Client: The target is the BRCT domain of Anaplasma marginale DNA ligase.

Target sequence: RGSSAISGKTVVFTGTLESMSRTEAKLQAESLGAKVANSVSANTWLLVAGSNPGSKHEKALSLNVRVIDEQTWVKMVEDARS

Starting antibody Fv, numbered sequentially along each chain: VH: QVQLQESGPGLVKPSETLSLTCTVSGFSIDDYNWHWVRQAPGKGLEWLGVIEYDGDANYNTPFTSRLTISVDTSKNQFSLKLSSVTAADTAVYYCARSEKPYFDHWGQGTLVTVSS VL: EIVLTQSPDFQSVTPKEKVTITCRASQSVDLKIHWYQQKPDQSPKLLIKHNSELESGIPSRFSGSGSGTDFTLTINSLEAEDAATYYCQQLSDGPWTFGQGTKLEIK

In silico complex, binder last:
Amino acid sequence: RGSSAISGKTVVFTGTLESMSRTEAKLQAESLGAKVANSVSANTWLLVAGSNPGSKHEKALSLNVRVIDEQTWVKMVEDARS
Amino acid sequence: QVQLQESGPGLVKPSETLSLTCTVSGFSIDDYNWHWVRQAPGKGLEWLGVIEYDGDANYNTPFTSRLTISVDTSKNQFSLKLSSVTAADTAVYYCARSEKPYFDHWGQGTLVTVSS
Amino acid sequence: EIVLTQSPDFQSVTPKEKVTITCRASQSVDLKIHWYQQKPDQSPKLLIKHNSELESGIPSRFSGSGSGTDFTLTINSLEAEDAATYYCQQLSDGPWTFGQGTKLEIK
Repeated sequence: RGSSAISGKTVVFTGTLESMSRTEAKLQAESLGAKVANSVSANTWLLVAGSNPGSKHEKALSLNVRVIDEQTWVKMVEDARS
Repeated sequence: QVQLQESGPGLVKPSETLSLTCTVSGFSIDDYNWHWVRQAPGKGLEWLGVIEYDGDANYNTPFTSRLTISVDTSKNQFSLKLSSVTAADTAVYYCARSEKPYFDHWGQGTLVTVSS
Repeated sequence: EIVLTQSPDFQSVTPKEKVTITCRASQSVDLKIHWYQQKPDQSPKLLIKHNSELESGIPSRFSGSGSGTDFTLTINSLEAEDAATYYCQQLSDGPWTFGQGTKLEIK
């Protein structure tokens, strides 16, 4: 696995992911060198939102944190590994 | 040997608050998403809401003003409070677990009757 | 909100015969339909996830098929213990929703 633009960045997951559990998503992000946090802050690089996201999604919008869906996250992971 | 068990009063008076607790054994509560689902007598299943272990909750639209779901990780429990109940809230209440967008474990259910 | 409409609401069935239950979504849910069995006075049990994947421990006589808006649960050789109510469920958009249920009774 190579280092990538994801390495060193803080990622937060929220909602229900379709293709993986939250634990699987955390391990995947960490394998690429990311830090996975449970809450959104101004230092959060990316929020990955599954279905039915709660207050983390609203907080990300208020802090102007980038929000992506699961499909976009999967694509980022594929690109980081290629 | 994963088990979810609902507990709380089986009878609640109209206008009062329905309060239930789900006790989880066999799994850490912070690994999954936790739901309340109810079933009025003779009716189908109705999803009420979900909570993540850190308190991040989402409620079904009809319940957003009356429903609170909370979690106590030290007791491995999550709870439901439904305020201002009426007879329409009489139902069997289930707690349930999801990891992906389906329910893989359910409690036994507890009947709550709203009656004077 | 995505509405799931099951058909039929109720069916009397004979053991060893093939039974089909349909679930129609108000808009496409791709393959994101899940099926549950609820026997009388019991909690629901997950049968099939993602339209066609059998949950561990579920007999192979159960199968799911379909896509988009139209889905089918099939019991290929009905057993008496399969008398229950069956629900489809989705989480593709909006709240988690269930179909209204299909009750199977033994003739």

Consultant: All structures and binding changes discussed here are computational predictions, not experimental observations.

Client: The first trial pairs heavy-chain p.Lys100Asn with light-chain p.Gly94Tyr. The lysine rests against target Met20, and the glycine's backbone hydrogen-bonds to target Asn52. What happens?

Consultant: The pair is predicted to impair binding. No reliable structure emerges, so there are no new contacts to explain the setback.

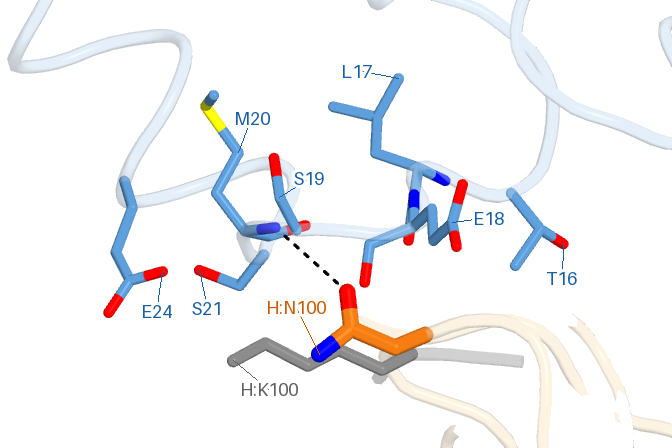
Heavy-chain p.Lys100Asn near target Met20 and Ser21, with the old side chain gray, the new one orange and target residues blue. Each close-up shows one of several predicted models, with close polar atoms joined by dashes; some don't hold up in repeat predictions, and the text doesn't count them.

Client: What about heavy-chain p.Asp56Asn and p.Ala57Thr, in CDR-H2? The aspartate hydrogen-bonds to target Thr14 and Ser55 and lies against Gly54 and Lys56; the alanine grazes target Gly54 and Ser55.

Consultant: They come out behind the starting design in the prediction. The new contacts are uncertain, but removing a negative charge beside target Lys56 may be costly.

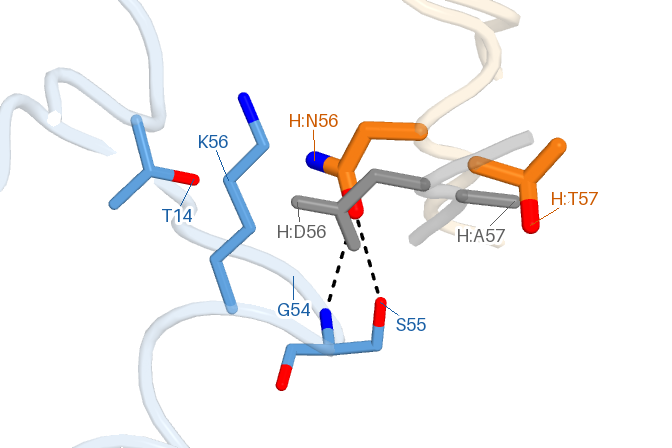
Heavy-chain p.Asp56Asn and p.Ala57Thr with target Thr14, Gly54, Ser55 and Lys56.

Client: Next come heavy-chain p.Asn33Lys, p.Tyr53Phe, p.Lys100Tyr and p.Pro101Asp. On the target, the asparagine brushes Gly15, Thr16 and Arg22, the tyrosine hydrogen-bonds to Asn38, the lysine meets Met20, and the proline sits against Thr16 and Glu18.

Consultant: This set is predicted to be very harmful, and its placement is unclear. Phenylalanine lacks tyrosine's hydrogen-bonding hydroxyl, and the new charges might repel target Arg22 and Glu18, but no edit can be singled out.

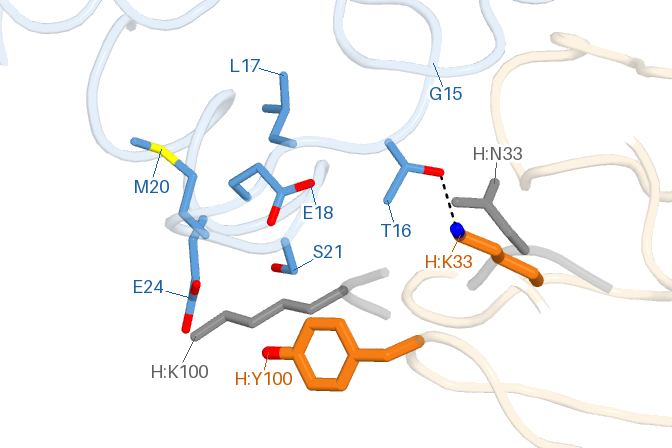
Heavy-chain p.Lys100Tyr and p.Asn33Lys with target Gly15, Thr16, Glu18 and Met20.

Client: Suppose heavy-chain p.Asp56Asn accompanies heavy-chain p.Glu99Gly? The aspartate bonds to target Thr14 and Ser55, while the CDR-H3 glutamate leans on target Ser21.

Consultant: Predicted binding falls sharply, without a dependable structure. Each edit removes a negative charge, and glycine may also loosen CDR-H3.

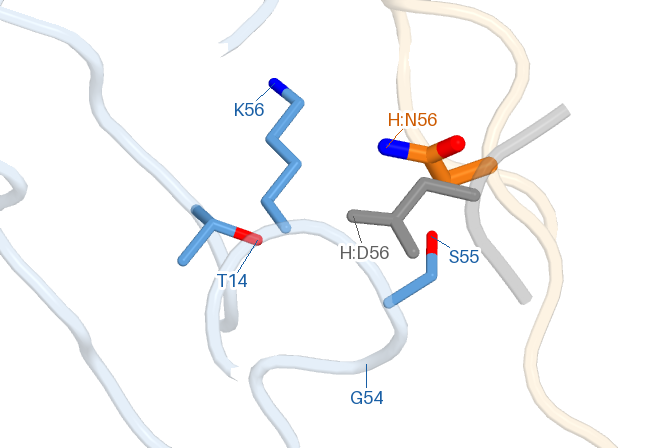
Heavy-chain p.Asp56Asn beside target Thr14, Ser55 and Lys56.

Client: How about heavy-chain p.Asp31Leu and p.Glu99Asp with light-chain p.Val29Ile and p.Lys32Arg? The aspartate skims target Thr23, the glutamate meets target Ser21, the valine has no steady contact, and the lysine lies against target Glu18.

Consultant: Together they are predicted to improve binding, and all four enter the best design so far. Light-chain Arg32 adds a salt bridge to target Glu18, and the light-chain Ser92 backbone gains a hydrogen bond to target Ser51. Heavy-chain Asp99 still meets target Ser21, heavy-chain Leu31 grazes target Arg22 and Thr23, and light-chain Ile29 stays off the interface. Arginine's broad guanidinium group pairs well with a carboxylate, a plausible contribution that this trial does not isolate.

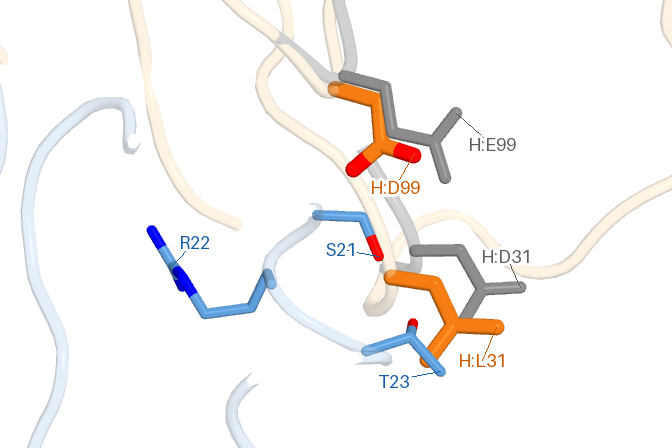
Heavy-chain p.Glu99Asp and p.Asp31Leu with target Ser21, Arg22 and Thr23.

Client: On that background, what do heavy-chain p.Asp56Ser and light-chain p.Gly94Phe do? The aspartate bonds to target Thr14 and Ser55, the glycine's backbone to target Asn52.

Consultant: They come out far behind in the prediction, with contacts unresolved. Serine may be too short to replace the aspartate's bonds, and an aromatic ring could crowd CDR-L3.

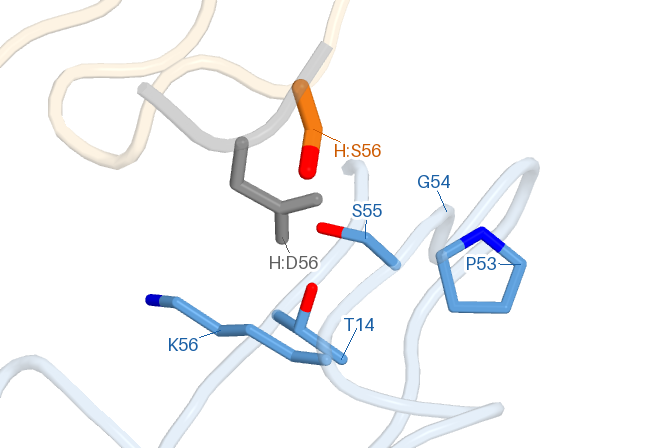
Heavy-chain p.Asp56Ser with target Thr14, Gly54, Ser55 and Lys56.

Client: And heavy-chain p.Ala57Thr with heavy-chain p.Pro101Ile? The alanine lightly touches target Gly54 and Ser55; the proline rests on target Thr16 and Glu18.

Consultant: This combination is predicted to be harmful. Both new residues keep those contacts, but light-chain His50 loses its hydrogen bond to target Glu18. Proline's rigid ring may help hold that region in shape.

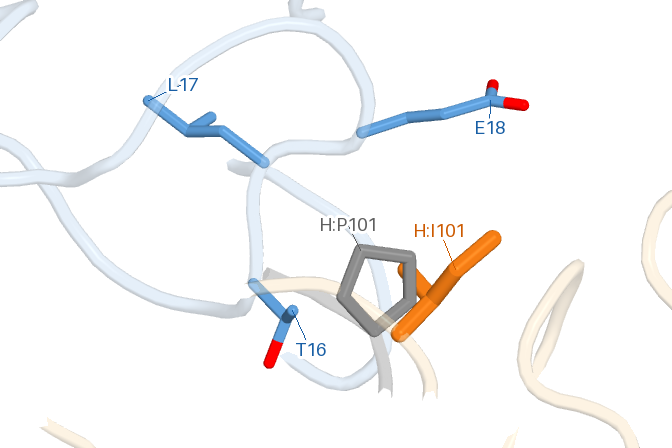
Heavy-chain p.Pro101Ile beside target Thr16, Leu17 and Glu18.

Client: Another trial combines heavy-chain p.Asp54Leu and p.Pro101Asn. This aspartate forms a salt bridge with target Lys56, and the proline contacts target Thr16 and Glu18.

Consultant: The edits are predicted to impair binding severely. The geometry is uncertain, though leucine cannot form a salt bridge and asparagine lacks proline's rigidity, so either could matter.

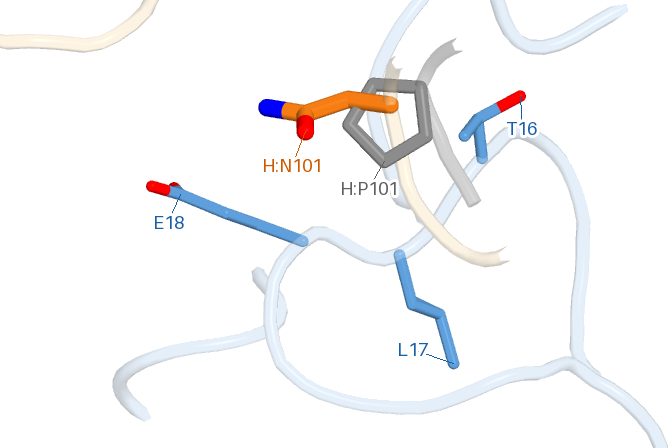
Heavy-chain p.Pro101Asn with target Thr16, Leu17 and Glu18.

Client: What of heavy-chain p.Asp54Leu, p.Asp56Gly and p.Asp99Asn, plus light-chain p.Gly94Ala? In order, the old residues engage target Lys56, the patch around Thr14 and Ser55, Ser21, and Asn52.

Consultant: In the prediction, this lands far behind the best design so far. No trustworthy arrangement emerges; stripping both carboxylates from around target Lys56 is one possible cause.

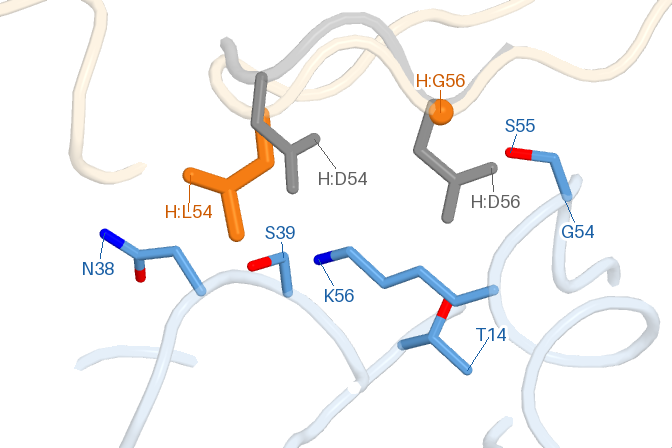
Heavy-chain p.Asp56Gly and p.Asp54Leu, overlaid on the earlier design's pose, with target Thr14, Asn38, Ser55 and Lys56.

Client: Take heavy-chain p.Asn33Asp and p.Asp56Thr. The asparagine just reaches target Gly15, Thr16 and Arg22, and the aspartate bonds to target Thr14 and Ser55.

Consultant: A large loss of binding is predicted, with no clear picture of the contacts. Branched, neutral threonine may substitute poorly for aspartate, and a new negative charge elsewhere apparently does not compensate.

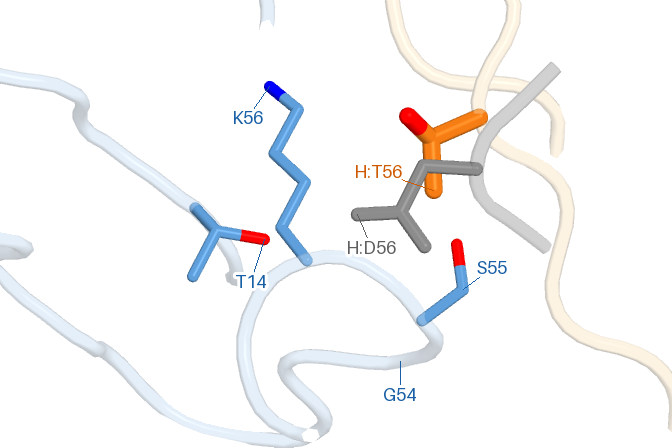
Heavy-chain p.Asp56Thr near target Thr14, Ser55 and Lys56.

Client: What follows from heavy-chain p.Ile29Met and p.Lys100Met? The isoleucine makes no lasting target contact, and the lysine lies against target Met20.

Consultant: They come out ahead in the prediction, and both are carried forward. Heavy-chain Met100 contacts target Met20 and Ser21, while heavy-chain Met29 has no steady partner. Heavy-chain Leu31 settles against target Thr23 and Lys26, and heavy-chain Asn33 bonds to the target Gly15 backbone, although light-chain His50 loses its bond to target Glu18. Methionine offers lysine's flexible reach without its charge, which may suit this patch, but either edit could be responsible.

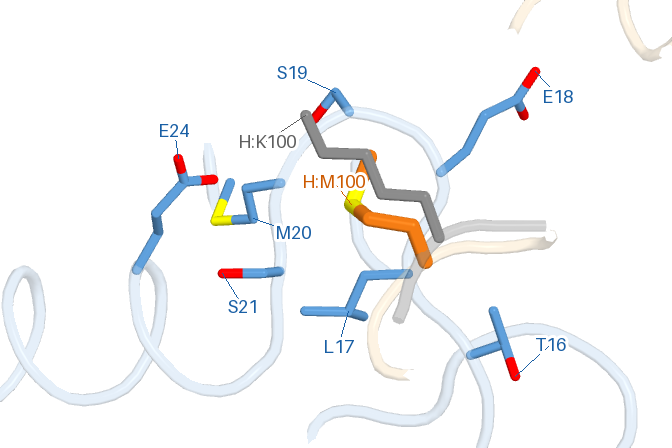
Heavy-chain p.Lys100Met with target Glu18, Met20 and Ser21.

Client: Consider heavy-chain p.Glu52Asp and p.Asp56Ser with light-chain p.Ser92Met and p.Gly94Tyr. The glutamate hydrogen-bonds to target Thr14 and Gly15 and forms salt bridges with Arg22 and Lys56. The aspartate now bonds to target Ser55 and Lys56, while the serine and glycine only brush target Ser51 and Asn52, respectively.

Consultant: These are predicted to be very harmful, and the complex cannot be placed with confidence. Shorter CDR-H2 side chains may miss their partners, while bulkier CDR-L3 residues may clash.

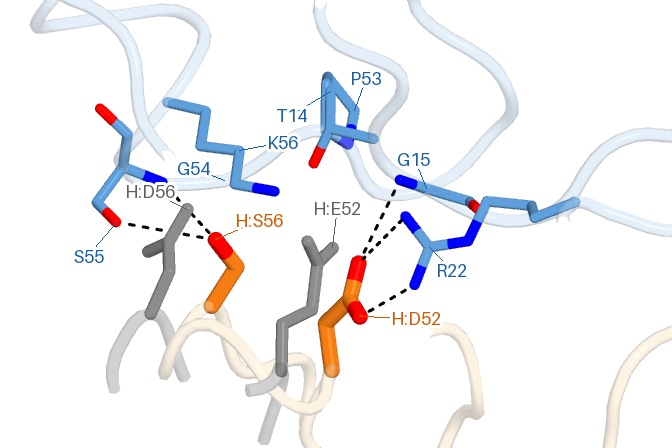
Heavy-chain p.Asp56Ser and p.Glu52Asp with target Thr14, Arg22, Ser55 and Lys56.

Client: How do heavy-chain p.Glu52Ser and p.Ala57Asn fare? The glutamate has that same network, including salt bridges to target Arg22 and Lys56; the alanine grazes target Gly54.

Consultant: The pair is predicted to be helpful and joins the best design so far. Heavy-chain Ser52 merely skims target Arg22, but heavy-chain Asn57 hydrogen-bonds to target Ser55 through both backbone and side chain. Heavy-chain Tyr53, Asp56 and Asn58 gain contacts with target Asn38, Thr14 and Asn52, respectively. Meanwhile, heavy-chain Leu31 leaves target Lys26, and heavy-chain Asn33 loses bonds to target Gly15 and Thr16. The bonds to target Ser55 may outweigh the lost salt bridges, whose benefit can be offset by the cost of shedding water.

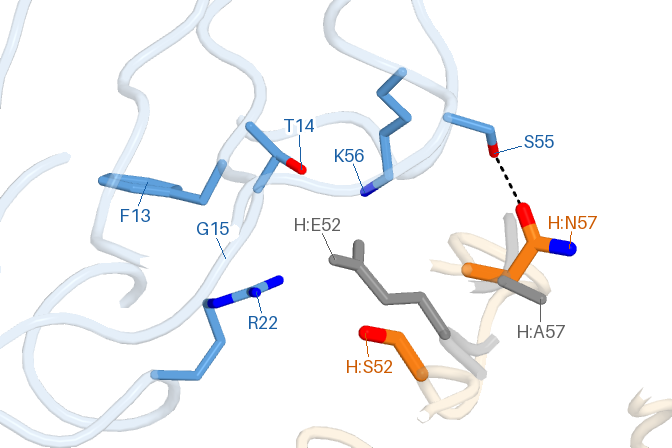
Heavy-chain p.Glu52Ser and p.Ala57Asn with target Thr14, Arg22, Ser55 and Lys56.

Client: What about light-chain p.Leu91Gln and p.Ser92Tyr? The leucine nestles against target Thr16 and Ser51, and the serine's backbone bonds to target Ser51.

Consultant: They are predicted to impair binding greatly, leaving no credible structure. Polar glutamine may spoil the leucine's fit, or tyrosine may be too large here.

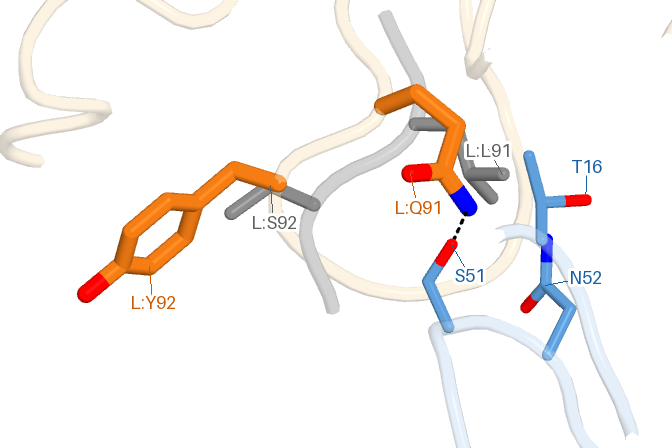
Light-chain p.Leu91Gln and p.Ser92Tyr with target Thr16, Ser51 and Asn52.

Client: And light-chain p.Asp30Gly with light-chain p.Asp93Ser? Neither aspartate touches the target consistently.

Consultant: This pair comes out ahead in the prediction and is kept. Neither replacement makes steady contact, so contacts do not explain the gain. Less negative charge might ease the approach to target Glu18.

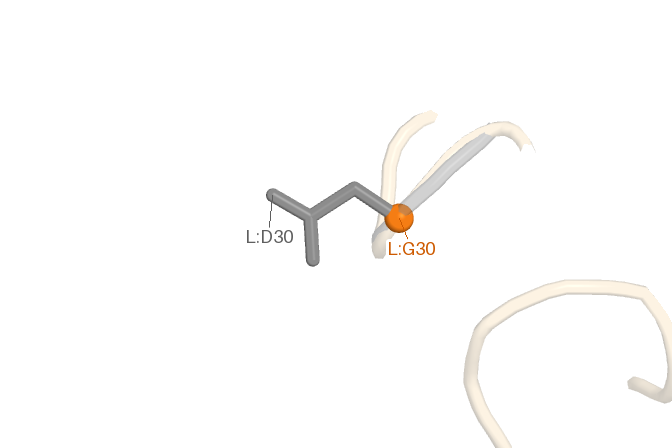
Light-chain p.Asp30Gly, with no target residue close enough to draw.

Client: Which design is best overall?

Consultant: That last one, with a confidently modelled interface and predicted binding far better than at the start. It carries heavy-chain p.Ile29Met, p.Asp31Leu, p.Glu52Ser, p.Ala57Asn, p.Glu99Asp and p.Lys100Met, plus light-chain p.Val29Ile, p.Asp30Gly, p.Lys32Arg and p.Asp93Ser.

Its sequence: VH: QVQLQESGPGLVKPSETLSLTCTVSGFSMDLYNWHWVRQAPGKGLEWLGVISYDGDNNYNTPFTSRLTISVDTSKNQFSLKLSSVTAADTAVYYCARSDMPYFDHWGQGTLVTVSS VL: EIVLTQSPDFQSVTPKEKVTITCRASQSIGLRIHWYQQKPDQSPKLLIKHNSELESGIPSRFSGSGSGTDFTLTINSLEAEDAATYYCQQLSSGPWTFGQGTKLEIK

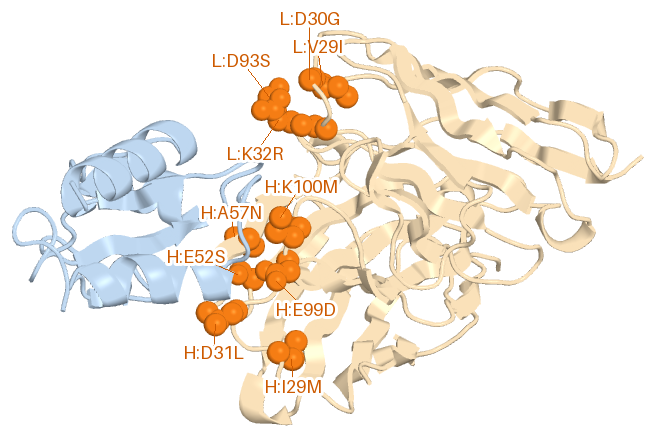
The whole final complex, with the target pale blue, the binder pale orange and side chains that differ from the start as orange spheres.

Client: So what does this target want from a binder?

Consultant: The predictions favor a polar CDR-H2: heavy-chain Asp54 pairing with target Lys56, heavy-chain Asp56 bonding to target Thr14 and Ser55, heavy-chain Asn57 also engaging target Ser55, and heavy-chain Tyr53 bonding to target Asn38. Alongside that asparagine, a small serine suffices at heavy-chain position 52.

Elsewhere they favor nonpolar contacts: heavy-chain Leu31 against the target helix at Arg22, Thr23 and Lys26, heavy-chain Met100 against target Met20, and heavy-chain Pro101 and light-chain Leu91 around target Thr16. Heavy-chain Asp99 bonds to the target Arg22 backbone. Target Glu18 takes a positive partner in light-chain Arg32 and a hydrogen bond from light-chain His50, and fewer acidic residues in the light-chain loops appear preferable.

The predictions argue against replacing heavy-chain Asp54, Asp56 or Pro101, enlarging light-chain Gly94, or putting polarity at light-chain Leu91 together with bulk at light-chain Ser92. Because every trial combines edits, these preferences remain inferences, with heavy-chain Asp56 the most repeatedly supported.